# Nanobody replacements at the surface of UreE

The target is the urease accessory protein UreE from Ruminococcus, possibly a single domain of it.

Target sequence: MIAEKVIGNLAEITPSVELDTVKLDWFEAEKKRIRKTTTGGRDIGIAIDETLKDGDVIYLDDQLCVAVKLTSCPLLKIKVHTMQEMGRLCFEIGNRHLSLKISEDNVLIPHDAPTEKHLKNLGFSCESVIGRFDDFIVCKAHGHDHGHSHAHSHEHSHERS

Starting nanobody (VHH) sequence, numbered sequentially: QVQLVESGGGLVQAGGSLRLSCAASGFIFKYAVMAWYRQAPGKQRELVAAITGDGATKYADFVKGRFTISRGNAKNTVYLQMNSLSVEDTAVYYCATKIYYPSRSLKDYWGQGTQVTVSS

In silico complex, binder last:
């Protein structure tokens, strides 16, 4: 089966047919094209131009509804107390081309031991946690990159909005 | 045929409690997002609480911890426990769900409502 768009989300709507799920890691949810096997053992090709969210319904026919299930992953939580600390921290993370989630008093990144060591050496307070990594800043490719449609799970570009 | 049947409304003194029930049929209840809405005379219908199939809950700000939404999947029933009721909670309370069909249609379903009247 092929999924080409997000139809809705399980947080807001009830499926009328059998529900199956496709488990995605956070870096798979930002890919434009991926092939997966659902929890029910079905093959699905995903070709969707937006970052997928937990509960997103991506396939529906008369017999089956398929929704995304984001997995929990190891995260590094970095506490910050001032705007200057936040600016310094996000600059350091940006230089490493990592995706990040910014909150009022902390930043979350996917756990990375070299980055943890670096940030601790700079004096930041780091805590390991397990959780869903969503609503993060996504690295984007430069301009129109016709030959560089990257499917690498660990290649990220820093994006300013 | 989708059916939502509310019960448990009535007259209650301020500070009292009521438990509303909504018996549901005609859809796959364990997947359902179920919600309670209310409508007071002269006001627009407003969300009170919602619960997902997985049990995640959402409450309107005016609830202030006084109400609890829950579900019994074995009985295809959603509940609203209402504590510390005030005159401002007087309204018709509706059970609702939105169902997404393979025809790409999203349909809203509502119960007929149950009256809650809070007297001082």
């Amino acid at each position: 089966m092929i999924a080409e768009k997000v139809i809705g989300n399980l947080a807001e709507i009830t499926p009328s047919v059998e529900l199956d799920t496709v488990k995605l890691d956070w870096f798979e949810a930002e890919k434009k094209r991926i092939r997966k096997t659902t929890t029910g053992g079905r093959d699905i090709g995903i070709a969707i131009d937006e970052t997928l969210k937990d509960g997103d319904v991506i396939y529906l026919d008369d017999q089956l509804c398929v929704a995304v299930k984001l997995t929990s992953c190891p995260l590094l939580k970095i506490k910050v107390h001032t705007m200057q600390e936040m600016g310094r921290l996000c600059f350091e993370i940006g230089n490493r081309h990592l995706s990040l989630k910014i909150s009022e008093d902390n930043v979350l990144i996917p756990h990375d031991a070299p980055t943890e060591k670096h940030l601790k050496n700079l004096g930041f307070s780091c805590e390991s946690v397990i959780g869903r990594f969503d609503d993060f800043i996504v690295c984007k490719a430069h301009g129109h990159d016709h030959g560089h449609s990257h499917a690498h799970s660990h290649e990220h570009s820093h994006e300013r909005s | 045929q989708v059916q939502l049947v509310e019960s448990g409304g009535g007259l209650v003194q301020a500070g009292g409690s009521l438990r509303l029930s909504c018996a549901a049929s005609g859809f796959i209840f364990k997947y359902a997002v179920m919600a309670w809405y209310r409508q007071a005379p002269g006001k627009q219908r407003e969300l009170v609480a919602a619960i997902t199939g997985d049990g995640a809950t959402k409450y309107a700000d005016f609830v202030k911890g006084r109400f609890t939404i829950s579900r019994g999947n074995a009985k295809n029933t959603v509940y609203l426990q209402m504590n510390s009721l005030s005159v401002e909670d007087t309204a018709v309370y509706y059970c609702a769900t939105k169902i997404y069909y393979p025809s790409r249609s999203l349909k809203d379903y509502w119960g007929q409502g149950t009256q809650v009247t809070v007297s001082s």

All structures and changes in binding described here are computed rather than measured.

## The CDR1 and CDR2 loops

What happens when the starting nanobody takes the replacement A32V in CDR1?

Result: The design is predicted to bind far worse. Binder A32 rests against target T14, whereas with valine the complex cannot be modelled with confidence, so the new contacts are unknown. A plausible inference is that the space beside T14 fits a methyl group but not a branched side chain. The starting nanobody remains the parent sequence, the one on which the next design is built.

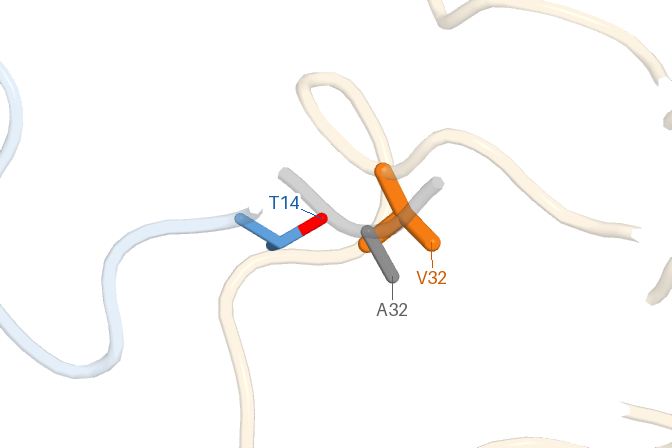
Binder replacement A32V is shown beside target T14, with the old side chain in gray, the new one in orange and the target in blue. Each close-up shows one of several predicted models, with close polar atoms joined by dashes; a bond that most other predictions lack is treated as absent in the text.

How does G53Y, in the binder's CDR2, compare with the parent sequence?

Result: Predicted affinity increases greatly. Glycine has no side chain and makes no lasting contact here, while tyrosine lies against target L10 and L19. Covering these two leucines with an aromatic ring probably supplies much of the gain.

The surrounding interface also adjusts. Binder V33 now touches target I13, binder T52 meets target A11, and binder D54 comes close to the target's own D54, which is also negative. Two hydrogen bonds are lost, one from binder Y31 to the backbone of target L19 and one from the backbone of binder K98 to target T14. G53Y becomes part of the parent sequence.

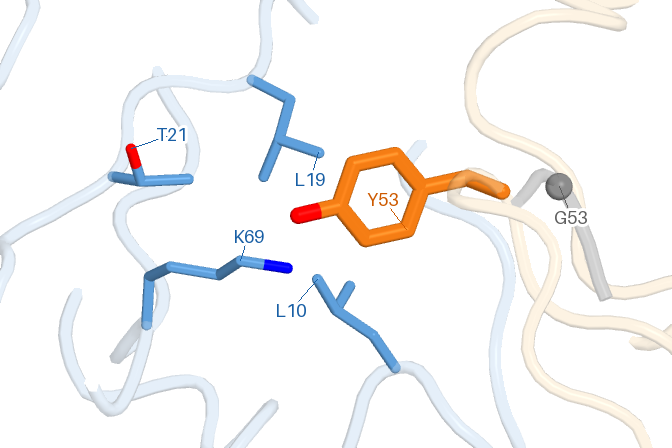
Binder replacement G53Y is shown with target L10, L19, T21 and K69.

What is the effect of I28V in the binder's CDR1?

Result: This design is expected to be a much weaker binder. Binder I28 makes a hydrophobic contact with target V17, but valine, one carbon smaller, has no consistent contact with the target. Since the two side chains are chemically alike, the loss of reach is the likely cause. The parent sequence keeps I28.

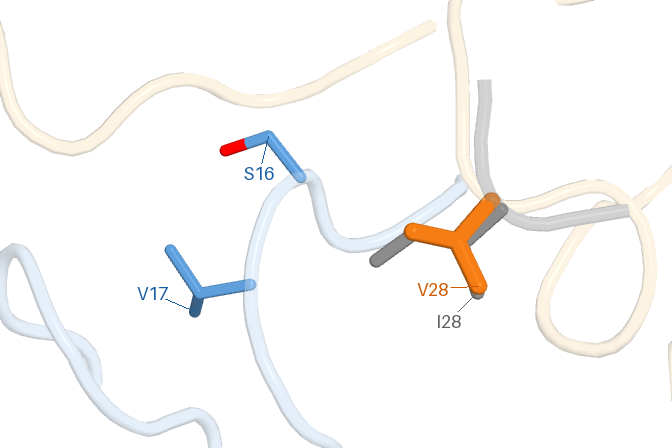
Binder replacement I28V is shown with target S16 and V17.

## Around the target's charged loop residues

How does the design with P102D in CDR3 fare?

Result: Predicted affinity decreases sharply. Binder P102 sits against target D61 and D62, and the aspartate design yields no reliable bound structure to compare with it. Placing a negative charge beside two acidic residues could cause repulsion, and removing proline could loosen the loop, but both explanations are inferences. The replacement is not carried forward.

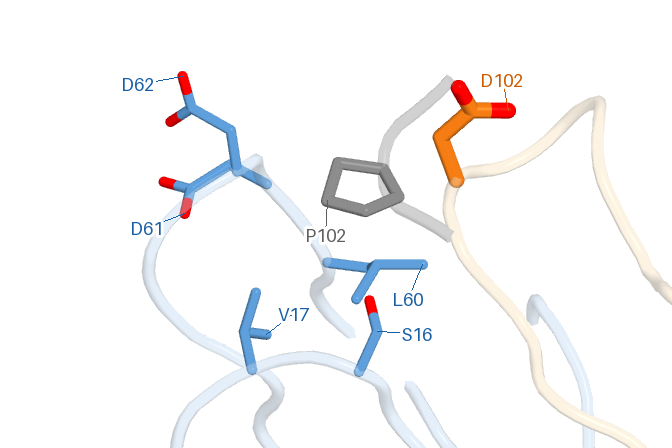
Binder replacement P102D is shown with target S16, V17, L60, D61 and D62.

What does A56E in the binder's CDR2 do?

Result: The design is predicted to bind better. Alanine has no stable partner on the target, while the longer, negatively charged glutamate forms a salt bridge with target R132. It also lies near the negative charge of target D54, so the attraction to arginine appears to outweigh that repulsion. A56E joins G53Y in the parent sequence.

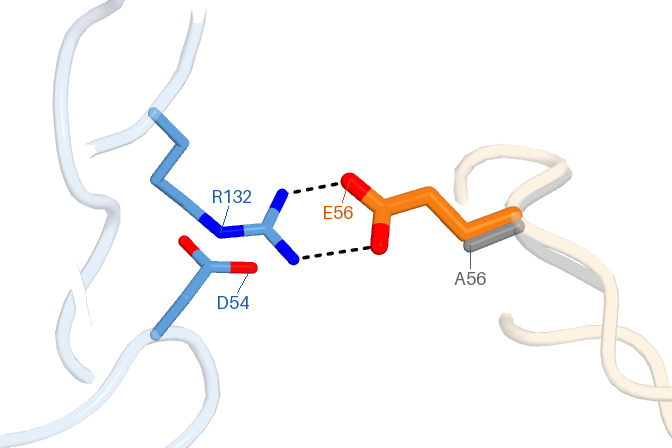
Binder replacement A56E is shown with target D54 and R132.

## CDR3 along the target loop from I13 to S16

What follows from the replacement Y100W in the binder's CDR3?

Result: Predicted affinity stays about the same. Binder Y100 lies against target I7, I13 and L60, while its backbone forms hydrogen bonds with target T14 and S16. Tryptophan preserves all of this and also reaches target G8 and V57. The wider contact brings no clear benefit, perhaps because fitting the larger ring has a cost of its own. The parent sequence is unchanged.

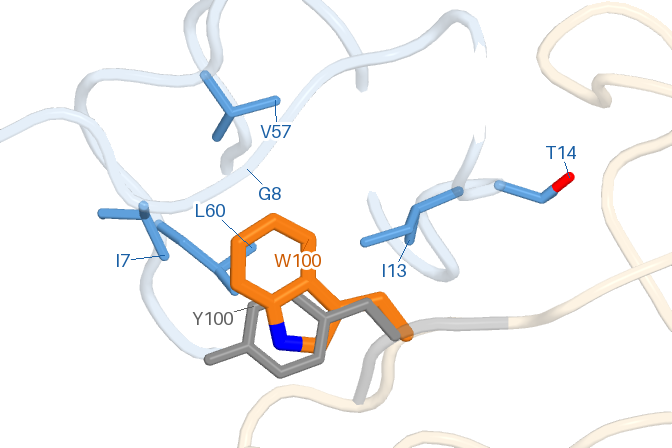
Binder replacement Y100W is shown with target I7, G8, I13, T14, V57 and L60.

One position along CDR3, how does Y101F compare?

Result: The design is expected to bind about as well as the parent sequence. Both tyrosine and phenylalanine rest on target S16. They differ only by a hydroxyl group, which therefore seems to contribute little here. Y101 is retained.

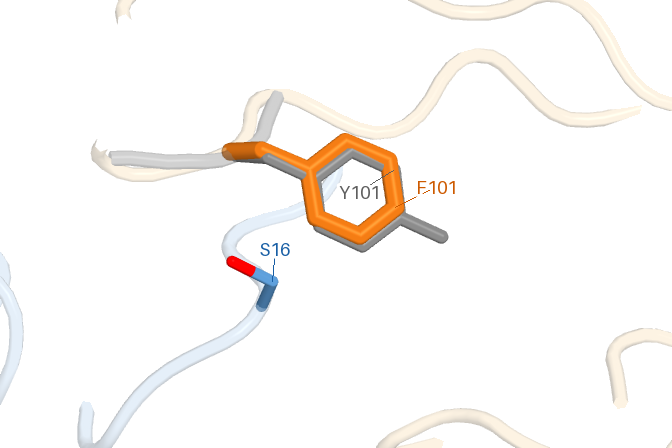
Binder replacement Y101F is shown with target S16.

What happens with K98S, also in the binder's CDR3?

Result: There is no appreciable change in predicted affinity. The backbone of binder K98 forms a hydrogen bond with the backbone of target T14, and serine makes the same bond. A main-chain interaction does not directly use lysine's length or charge, which probably explains the tolerance. The parent sequence keeps K98.

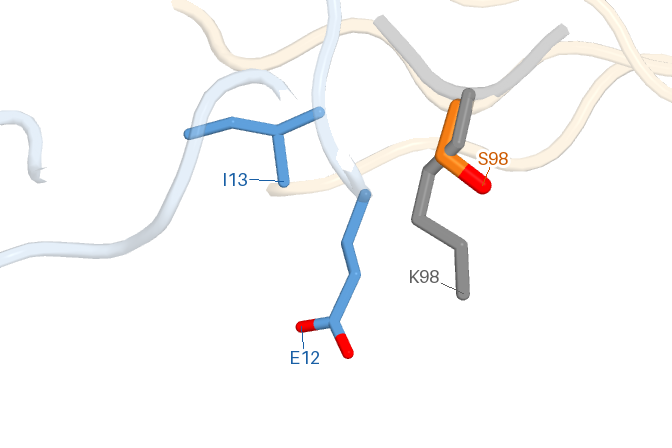
Binder replacement K98S is shown with target E12 and I13.

How does the design carrying Y100L in CDR3 fare?

Result: It is expected to be a stronger binder. Leucine touches the same target residues as tyrosine, I7, I13 and L60, and keeps the backbone hydrogen bonds to target T14 and S16. Elsewhere, binder R104 gains a contact with target I7, and binder D54 is no longer close to the like charge of target D54.

The contacts at position 100 do not by themselves explain the gain. A compact aliphatic side chain may suit this hydrophobic patch better than the rings of tyrosine or tryptophan, or the benefit may come from the adjustments elsewhere. Y100L enters the parent sequence alongside G53Y and A56E.

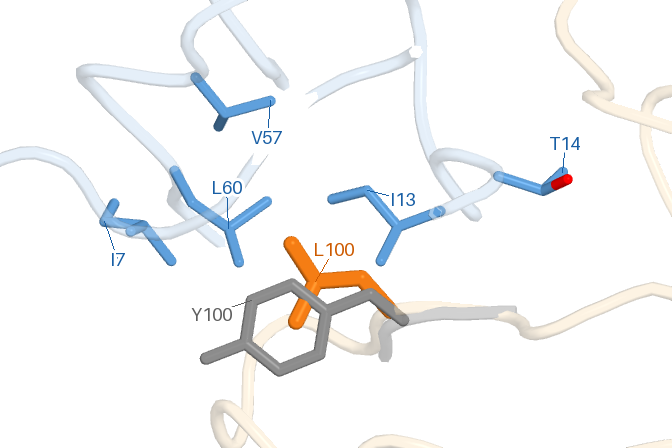
Binder replacement Y100L is shown with target I7, I13, T14, V57 and L60.

## CDR1 along the target stretch from A11 to L19

What is the effect of Y31E in the binder's CDR1?

Result: Predicted binding is much like that of the parent sequence. Binder Y31 spreads across target P15, V17, E18 and L19. Glutamate touches only E18 and L19, but adds a hydrogen bond to the L19 backbone. In this design, binder R104 also ceases to lie near target K5, another positive residue. These changes may offset the lost ring contacts, and Y31 stays in place.

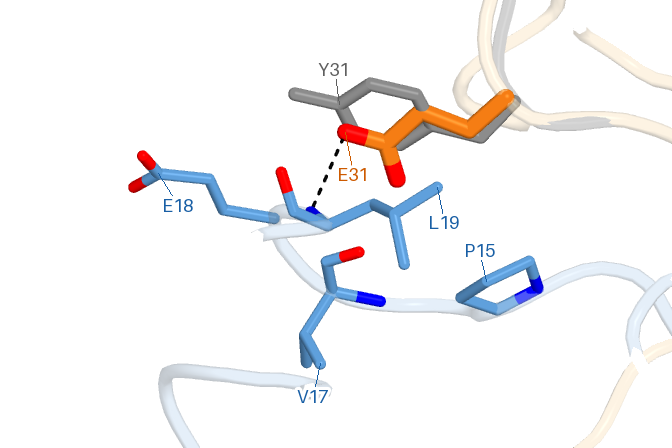
Binder replacement Y31E is shown with target P15, V17, E18 and L19.

How does I28H in CDR1 compare with the parent sequence?

Result: The two are predicted to bind about equally well. Histidine touches target V17 just as isoleucine does, and binder R104 is again no longer near target K5. Taken with I28V, this suggests that reaching V17 matters more than having a purely hydrocarbon side chain, although the two replacements are made in different parent sequences. I28H is not carried forward.

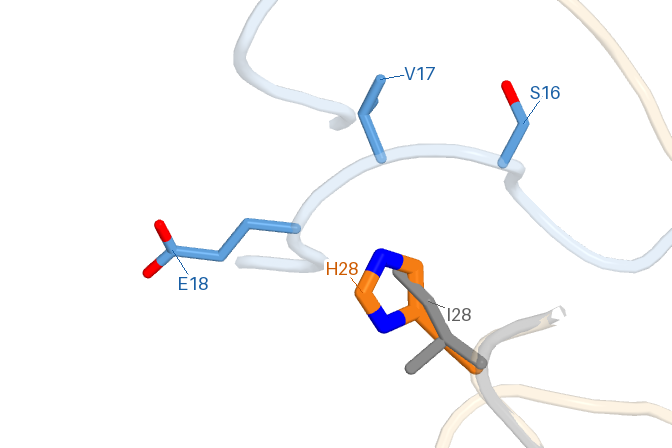
Binder replacement I28H is shown with target S16, V17 and E18.

What does V33L in the binder's CDR1 do?

Result: Predicted affinity is essentially unchanged. Valine and leucine both lie against target A11, E12 and I13, and both form a hydrogen bond to target T14 through their backbone. The larger side chain finds no new partner. Here too, binder R104 loses its proximity to target K5 without an evident benefit. The parent sequence keeps V33.

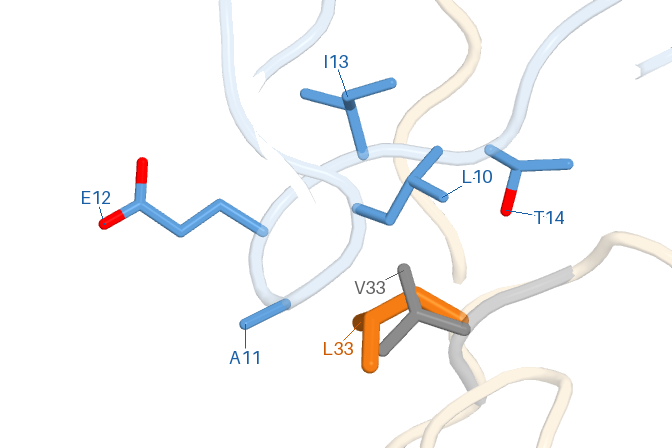
Binder replacement V33L is shown with target L10, A11, E12, I13 and T14.

And what does V33A do at the same position?

Result: This design is also expected to bind about as well as the parent sequence. Alanine keeps the contact with target E12 and the backbone hydrogen bond to target T14, but gives up valine's contacts with target A11 and I13. Binder Y31 also loses touch with target V17. Since alanine, valine and leucine fare alike, the backbone bond they share may matter more than side-chain size. V33A is not adopted.

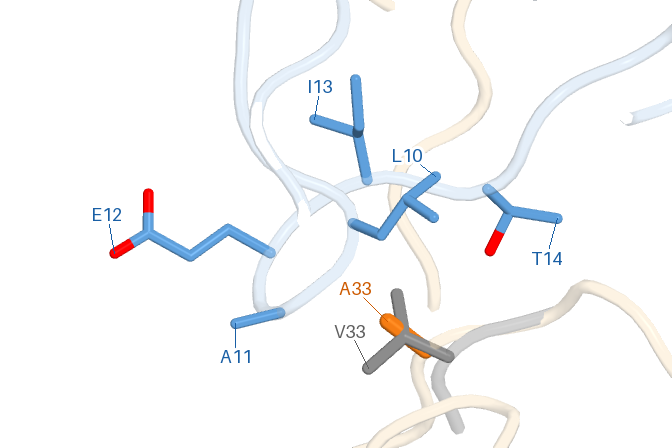
Binder replacement V33A is shown with target L10, A11, E12, I13 and T14.

## The flanks of CDR3

What happens when the binder takes R104L in CDR3?

Result: Predicted affinity holds roughly level. Binder R104 leans on target I7 but carries its positive charge close to target K5. Leucine removes that charge and only grazes target I7 and L60. Relief from repulsion may be balanced by looser contact, or the position may simply contribute little. R104 remains in the parent sequence.

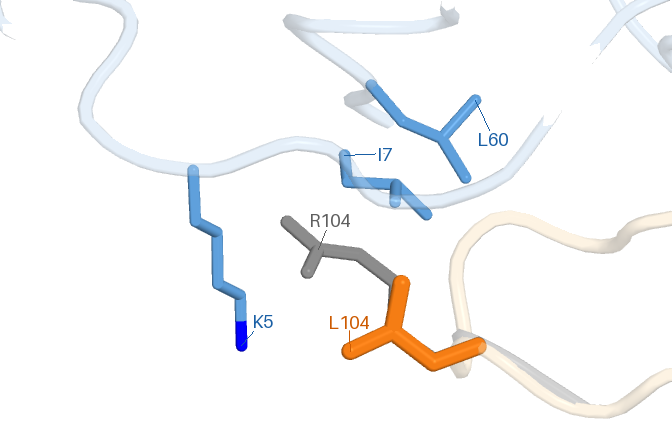
Binder replacement R104L is shown with target K5, I7 and L60.

How does the design with K98N in CDR3 fare?

Result: It is predicted to bind neither clearly better nor clearly worse. Asparagine preserves the hydrogen bond that joins the backbones of binder K98 and target T14. This agrees with K98S and supports the inference that the position works mainly through its main chain. The parent sequence is unchanged.

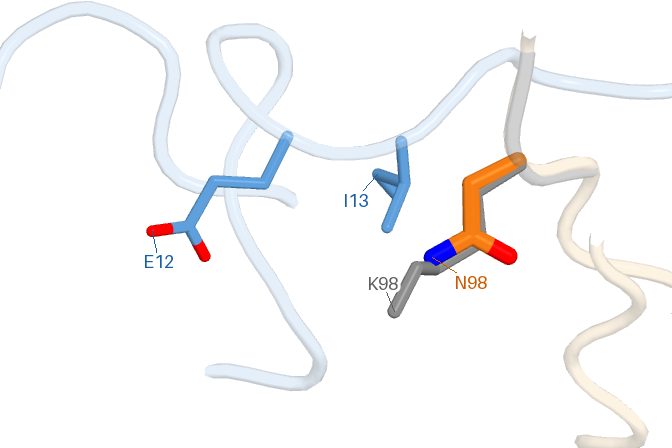
Binder replacement K98N is shown with target E12 and I13.

## The interface as a whole

The best design of the series combines G53Y, A56E and Y100L. It is predicted to bind far better than the starting nanobody, and its interface is modelled with confidence.

Final sequence: QVQLVESGGGLVQAGGSLRLSCAASGFIFKYAVMAWYRQAPGKQRELVAAITYDGETKYADFVKGRFTISRGNAKNTVYLQMNSLSVEDTAVYYCATKILYPSRSLKDYWGQGTQVTVSS

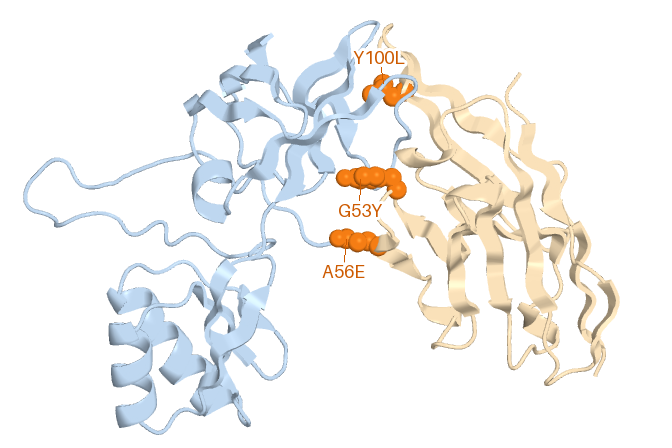
The whole final complex is shown with the target in pale blue, the binder in pale orange and the side chains that differ from the start as orange spheres.

The predictions favor a binder that follows the target loop around T14 and S16 with hydrogen bonds. Binder T97 and the backbones of V33, K98 and L100 all bond to target T14, and the L100 backbone also bonds to target S16. Side-chain choice is fairly free at two of these binder positions, with alanine, valine or leucine serving at 33 and lysine, serine or asparagine at 98.

Around these bonds, the predictions favor covering two hydrophobic patches. An aromatic side chain, tyrosine, at binder position 53 covers target L10 and L19 and gives the largest predicted gain. Leucine at binder position 100 is preferred over tyrosine or tryptophan against target I7, I13 and L60. Binder position 28 appears to need enough length to reach target V17, which isoleucine and histidine both provide.

Acidic side chains in CDR2 complement the target's nearby positive charges. In the final model, binder E56 pairs with target R132 and binder D54 with target K69, although no design tests the second salt bridge on its own. Binder positions 31, 101 and 104 each tolerate the one alternative tried.

The predictions argue against valine in place of the small alanine at binder position 32, a side chain too short to make contact at 28, and aspartate in place of proline at 102, beside target D61 and D62. They also give no reward for extra bulk at binder positions 33 and 100. The added side-chain length that raises predicted affinity is at 53 and 56, where it brings suitable chemistry to target residues that those positions otherwise fail to reach.